# A Nanobody Against Blattabacterium Thioredoxin

The target was thioredoxin from Blattabacterium.

Target sequence: MLQEINDGNFEKLISESKNPVMVDFWAPWCAPCRALSILLEEIFSEYHTKVSVFKLNVDNNPKISSKYGIRSIPTMIFFKNGKKKDLHIGILSKEDIRKKLDALIVT

Starting nanobody, numbered sequentially along the chain: QLQLVESGGGLVQAGGSMRLSCAASGFISNILVGWHRQAPGKQRELVAKISGDSTSYDDSVKGRFTISRDNTKNTVYLQMNSLKVEDTAVYYCAALDSSGDYTLIYWGQGTQVTVSS

Computed backbone of the complex, before any changes:
Amino acid sequence: MLQEINDGNFEKLISESKNPVMVDFWAPWCAPCRALSILLEEIFSEYHTKVSVFKLNVDNNPKISSKYGIRSIPTMIFFKNGKKKDLHIGILSKEDIRKKLDALIVT
Amino acid sequence: QLQLVESGGGLVQAGGSMRLSCAASGFISNILVGWHRQAPGKQRELVAKISGDSTSYDDSVKGRFTISRDNTKNTVYLQMNSLKVEDTAVYYCAALDSSGDYTLIYWGQGTQVTVSS
């Protein structure tokens, strides 16, 4: 099950993670966001030992949302060693999400 | 770039009524528009939304609040009746402009509503 993170713990969770991190910026009233969440639950079951997957609700978290310039949702941001490595706006297929996570793990 | 400007907030006695307006700089006829509120010390919550002719309300405001849209003025309204002290909050207008795979999100600056007992 995907963990929600917030303005208060985002920086710590990203900087202290031993695994690469993907954050899904979303809102509950956003239909494509809900569709992506279903796909991410399935992907997380495959990757939970290799990648940390978090969600951030943009309705409640303006500080981090503004820091990353989030103007479209869903937006996925990929981090490794505390650094942003990739960003995708919009929904992706499971296959394309797996490709992005695999690339994040090896690079 | 769609801009949203809220107006109509202020001080009102409990039991009173107030109408908020959200003026948009462009067409809103086919986008999802919602009113959120944030009470002191609380998280922001969606209280009403409108998409086309479809409306939806949080249980705490059903029967008291009505959301409506005037597409000729590019304006969304929130009519608030039977106001309670618990309705005191900053009210924000937001719009979601979806294109299948993603949604653009726009926020207004907010308008204060204060309900006195």

All structures and effects on binding described here were computed, so they are plausible estimates and have not been measured.

## CDR3 and the target's loops

The first round changed leucine 96 to lysine and tyrosine 102 to proline, both in the binder's CDR3. The predicted effect was negative, and the start remained the working design. Leu96 had rested against target Trp29 and Cys30, and Tyr102 against target Ile89, but the variant could not be placed reliably. Either a charge in a nonpolar site or a proline constraining the loop could have been responsible.

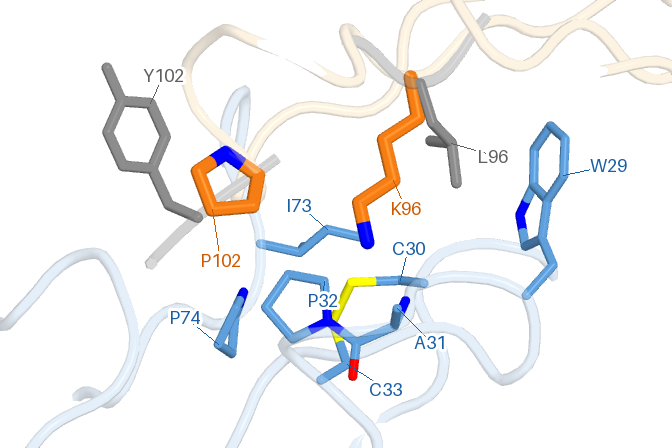
Leucine 96 to lysine and tyrosine 102 to proline, laid onto the earlier pose near target Trp29, Cys30 and Ile73, with old side chains gray, new ones orange and target residues blue. These views use one predicted model apiece and draw its polar contacts as dashes; the description keeps to bonds found in a majority of the models.

Changing CDR3 threonine 103 to serine also had a negative predicted effect, and the mutation was dropped. Thr103 had formed a backbone-to-backbone hydrogen bond with target Ile73 and leaned against that residue. Serine lacks threonine's methyl group, but no dependable pose emerged to show what its loss did.

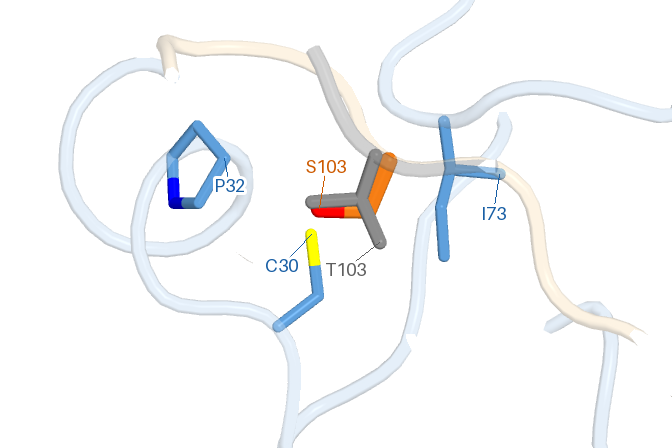
Threonine 103 to serine, laid onto the earlier pose beside target Cys30, Pro32 and Ile73.

Aspartate 101 to glycine, in CDR3, had a large positive predicted effect and entered the working design. Asp101 had touched target Ile91 and bonded to its backbone, whereas Gly101 made no persistent contact. However, target Ser72 gained a backbone hydrogen bond from binder Thr103 and a contact with Leu104. Removing the charge or freeing the backbone may have let the loop settle differently.

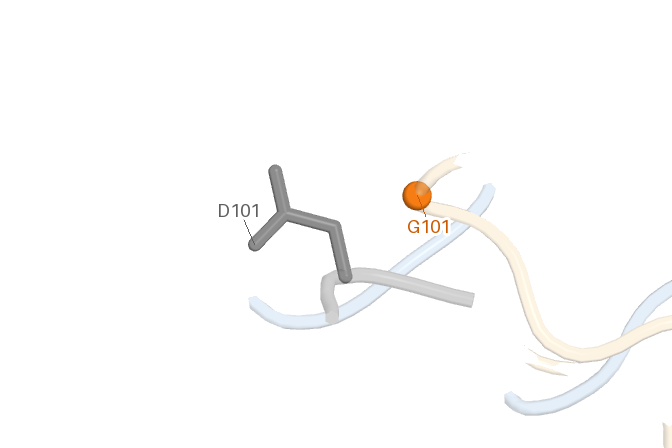
Aspartate 101 to glycine, with the old binder laid onto the new pose.

For threonine 103 to phenylalanine, the predicted effect was strongly negative, so threonine stayed. The backbone bond to target Ile73 survived, but the ring lay against target Cys30 and Pro32. Binder Tyr102 replaced Leu104 against target Ser72, and Ile105 settled against target Arg71. Despite these new contacts, the ring was probably too bulky for a site where the backbones ran so close.

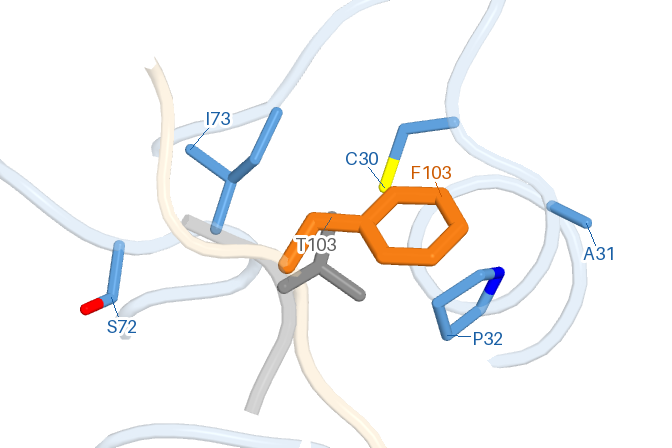
Threonine 103 to phenylalanine, with target Cys30, Pro32, Ser72 and Ile73.

The next round combined threonine 103 to leucine with isoleucine 105 to aspartate, also in CDR3. The pair was strongly negative in the prediction and was discarded. The old residues had bonded to the backbones of target Ile73 and Arg71, respectively, while the variant had no trustworthy pose. Added bulk at 103 and a partly buried charge at 105 were both plausible causes.

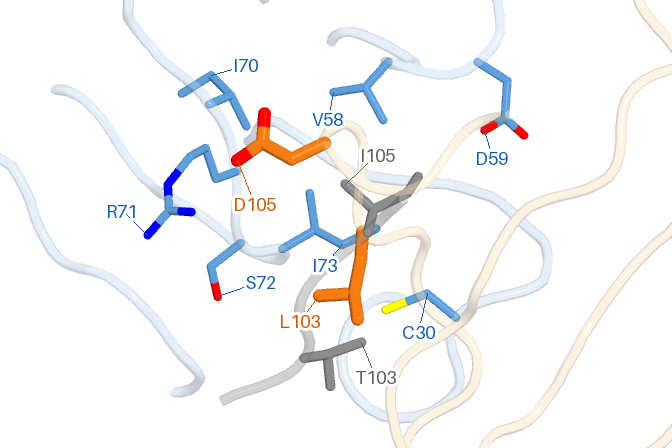
Threonine 103 to leucine and isoleucine 105 to aspartate, laid onto the earlier pose near target Val58, Asp59, Arg71 and Ile73.

Leucine 96 to glutamine brought a large negative predicted effect and was not kept. Leucine had covered target Trp29 and Cys30, and without it the binder's position became uncertain. Glutamine is similar in size, but its amide probably found little in this nonpolar patch to replace its hydrogen bonds with water.

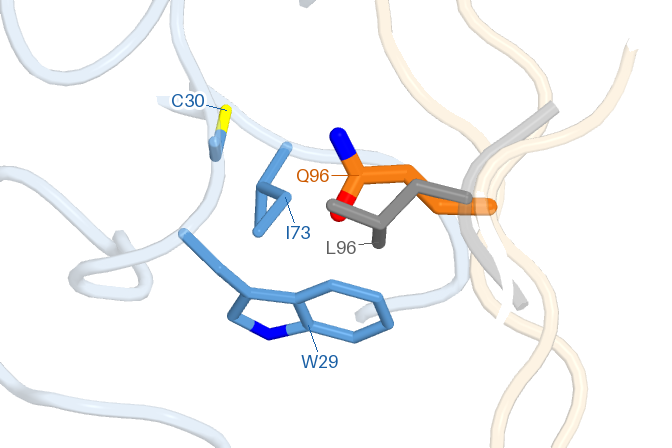
Leucine 96 to glutamine, with target Trp29, Cys30 and Ile73.

Threonine 103 to serine was then tried with Gly101 present. Its predicted effect was positive, and it joined the working design. Ser103 stopped packing against target Ile73 but kept the backbone bond. Binder Gly101 gained a backbone bond with target Ile91, and Tyr102 took over from Leu104 against target Ser72. The same mutation had been unfavorable with Asp101, so its value depended on the surrounding loop.

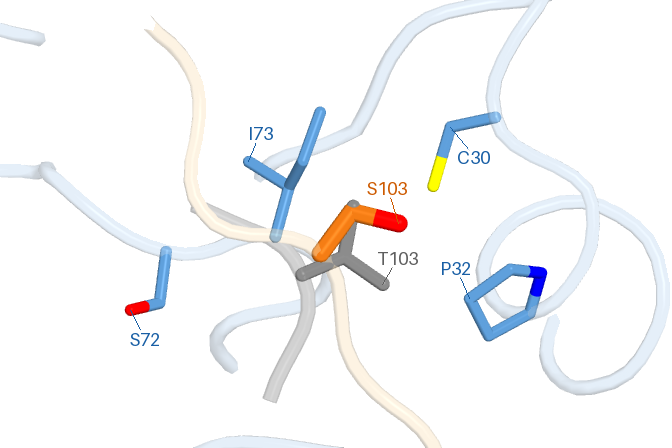
Threonine 103 to serine, with target Cys30, Pro32, Ser72 and Ile73.

## Around the target's Trp29

In CDR1, leucine 32 to valine came together with glycine 34 to isoleucine. The predicted effect was strongly negative, and neither was retained. Binder Leu32 had lain against target Trp29, which Gly34 only grazed, and the variant gave no reliable arrangement. The shorter valine may have lost reach, or isoleucine may have taken space that the tryptophan's indole ring needed.

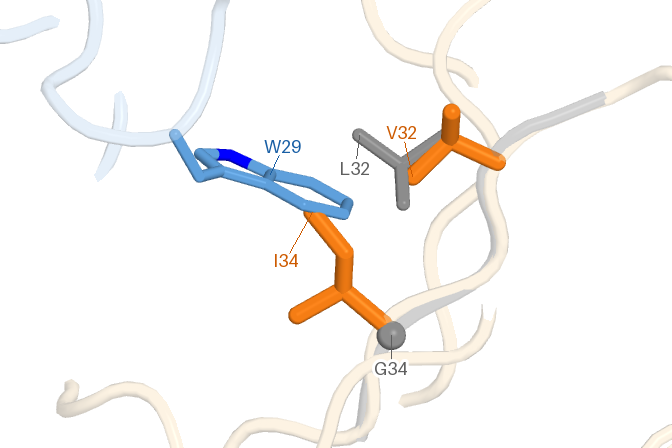
Leucine 32 to valine and glycine 34 to isoleucine, laid onto the earlier pose beside target Trp29.

Glycine 34 to phenylalanine, paired with CDR3 serine 98 to asparagine, likewise had a large negative predicted effect and was set aside. Gly34 had only brushed target Trp29, as Ser98 had target Pro32, yet the variant could not be positioned with confidence. Crowding at 34 was again plausible, although the asparagine's part could not be separated.

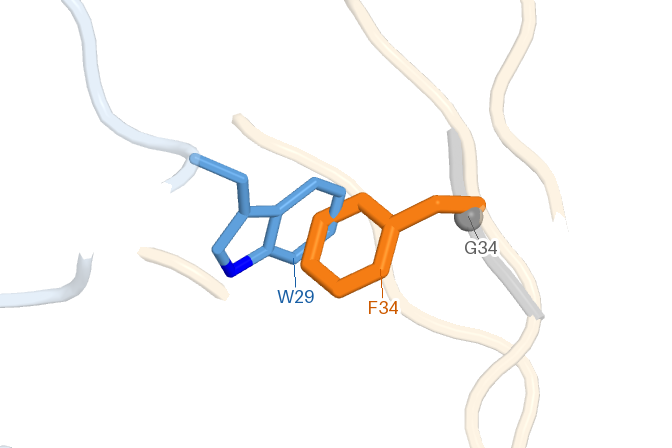
Glycine 34 to phenylalanine, laid onto the earlier pose beside target Trp29.

The prediction for leucine 32 to serine was negative, leaving the working design unchanged. Serine scarcely reached target Trp29. Binder Lys49 came into contact with that tryptophan, and Arg44 gained a hydrogen bond to the backbone of target Asp59, but these apparently did not make up for leucine's hydrophobic cover.

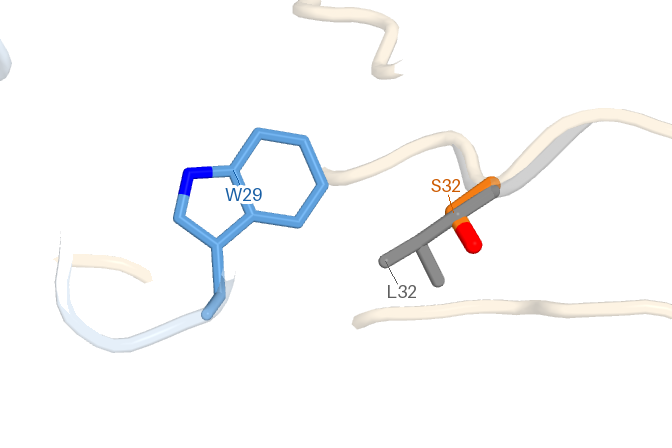
Leucine 32 to serine, with target Trp29.

A CDR3 round changed leucine 96 to isoleucine and leucine 104 to tyrosine, with a strongly negative predicted effect, and both leucines stayed. Leu96 had pressed against target Trp29 and Cys30, while Leu104 only skimmed target Arg71 and Ser72. The variant's pose was too uncertain to interpret. Isoleucine branches closer to the backbone and may have fitted poorly, but the larger tyrosine could also have been the cause.

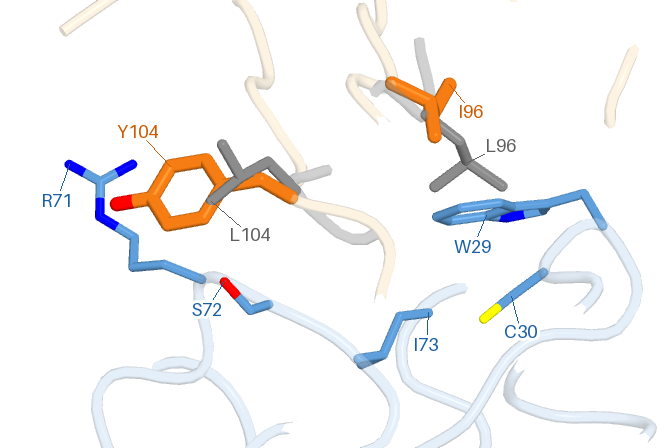
Leucine 96 to isoleucine and leucine 104 to tyrosine, with target Trp29, Cys30, Arg71 and Ser72.

Glycine 34 to serine, made alone, had a large negative predicted effect and was rejected. Serine met target Trp29 more fully than glycine had, while the binder's framework Leu46 lost contact with it. Binder Arg44 again bonded to the backbone of target Asp59. Together with the other variants at 34, this suggested that glycine's role was to leave room for the indole.

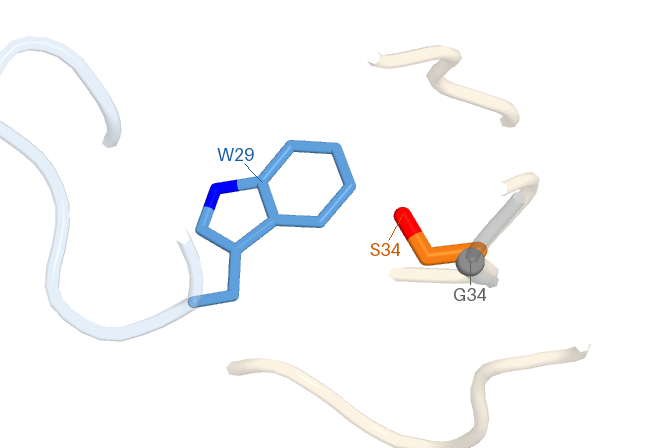
Glycine 34 to serine, with target Trp29.

## CDR3 beside the target's Arg71, Ile73 and Trp29

Serine 103 to isoleucine produced a strongly negative predicted effect, and serine was retained. Ser103 had bonded to the backbone of target Ile73, but the variant found no convincing pose. As with phenylalanine and leucine, a large side chain probably hindered the loop's fit.

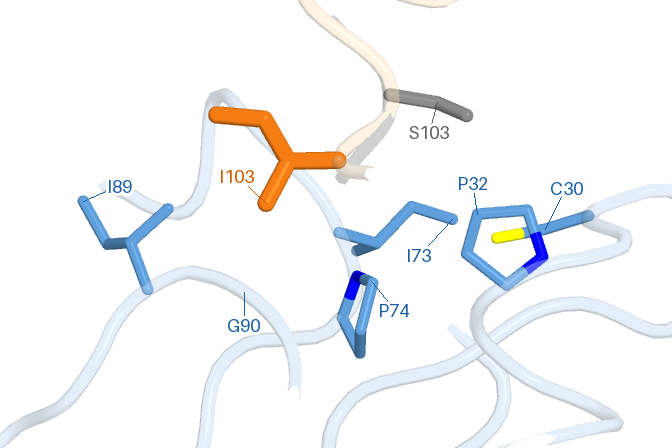
Serine 103 to isoleucine, with target Cys30, Pro32, Ile73 and Pro74.

Leucine 104 to lysine and isoleucine 105 to leucine were made together. The predicted effect was positive, and both passed into the working design. Lys104, like the leucine, only grazed target Arg71 and Ser72. Leu105 kept the backbone bond to Arg71 but shifted its packing from that residue to target Val58, and binder Leu96 now reached target Ile73. This suggested a better hydrophobic fit, although neither mutation was tested alone.

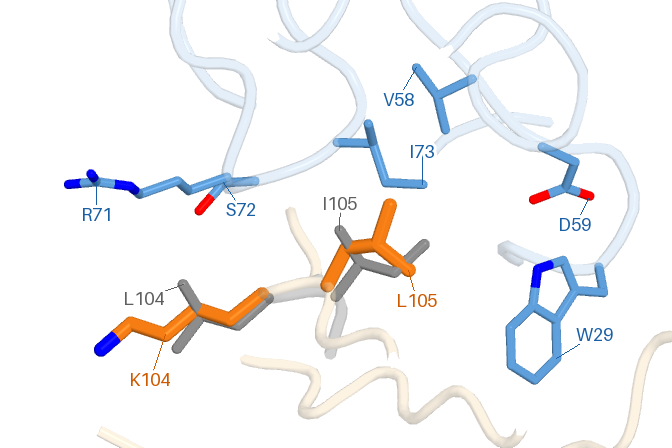
Leucine 104 to lysine and isoleucine 105 to leucine, with target Val58, Arg71, Ser72 and Ile73.

Glycine 101 to tyrosine with leucine 105 to isoleucine gave a negative predicted effect, and the pair was dropped. Tyr101 preserved the backbone bond with target Ile91. Ile105 kept its own backbone bond but returned from target Val58 to Arg71, and binder Leu96 lost target Ile73. Undoing that packing may explain the result, though tyrosine could have contributed.

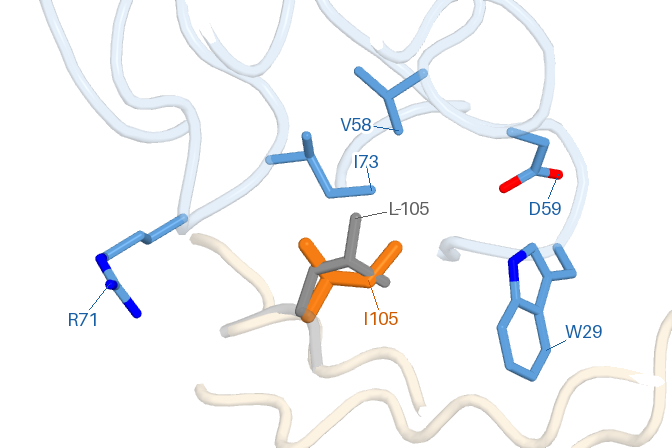
Leucine 105 to isoleucine, with target Val58, Arg71 and Ile73.

Alanine 95 to threonine, near the beginning of CDR3, was predicted to have a negative effect and was not adopted. Both residues made only glancing contact with target Trp29, so the contacts did not explain the difference.

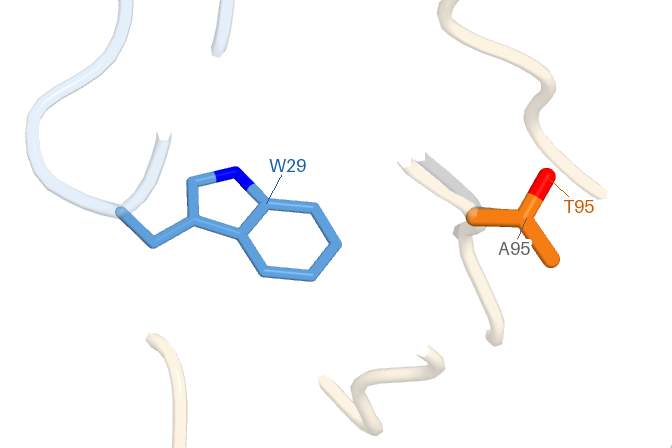
Alanine 95 to threonine, with target Trp29.

For leucine 105 to phenylalanine, the predicted effect was roughly neutral, and the working design kept leucine. Phe105 preserved the backbone bond and the contact with target Val58, and spread across target Ile70, Arg71, Ser72 and Ile73. Binder Leu96 meanwhile lost Ile73, so the broader coverage may simply have traded one contact for others.

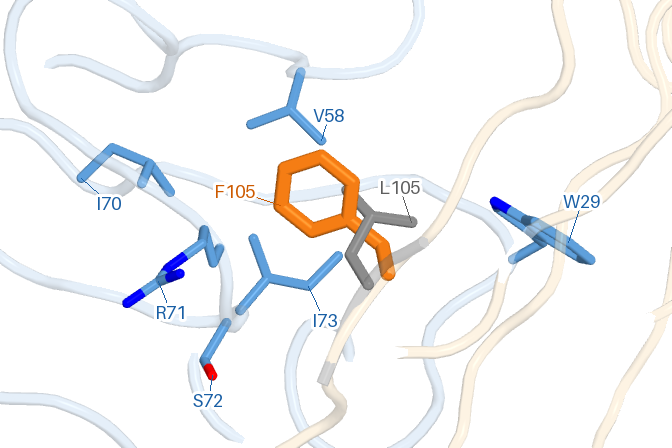
Leucine 105 to phenylalanine, with target Val58, Ile70, Arg71, Ser72 and Ile73.

Serine 103 to threonine had a large negative predicted effect, so serine remained. Threonine kept the backbone bond with target Ile73 and packed against it again, but binder Leu96 lost that residue and Gly101 lost its bond to target Ile91. In this version of the loop, one extra methyl group appeared enough to disturb contacts on either side.

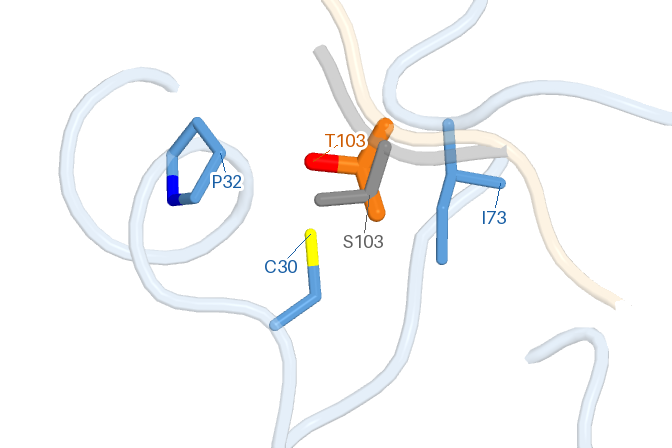
Serine 103 to threonine, with target Cys30, Pro32 and Ile73.

## The interface as a whole

The best design carried aspartate 101 to glycine, threonine 103 to serine, leucine 104 to lysine and isoleucine 105 to leucine. Their combined predicted effect relative to the start was strongly positive, and the interface was modelled with confidence.

Final sequence: QLQLVESGGGLVQAGGSMRLSCAASGFISNILVGWHRQAPGKQRELVAKISGDSTSYDDSVKGRFTISRDNTKNTVYLQMNSLKVEDTAVYYCAALDSSGGYSKLYWGQGTQVTVSS

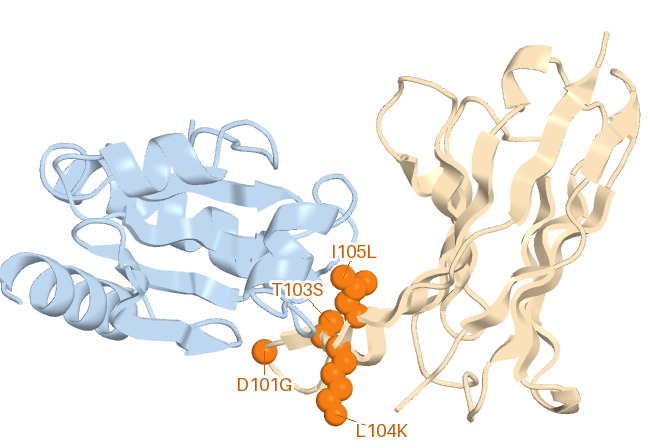
The final complex, with the target pale blue, the binder pale orange and the side chains that differ from the start as orange spheres.

The predictions favored a binder that enclosed target Trp29 with Leu32, His36, Leu46, Ala94 and Leu96, while Gly34 left it room. Leucine was preferred to polar replacements at 32 and 96, with Leu96 also reaching target Cys30 and Ile73. The binder's framework added Gln43 and Arg44 at target Asn60 and Trp107 at target Asp59, although these positions were never varied.

They also favored a CDR3 whose backbone at 101, 103 and 105 paired with target Ile91, Ile73 and Arg71, while Tyr102 lay against target Ser72 and Ile89. This arrangement fared best with glycine at 101, serine at 103 once that glycine was present, and leucine or phenylalanine at 105 to reach target Val58. The peripheral position 104 accepted lysine. The changes to avoid, by these predictions, were adding a side chain at 34, polarity at 32 or 96, threonine at 95 and bulk at 103, even where the replacement made new contacts.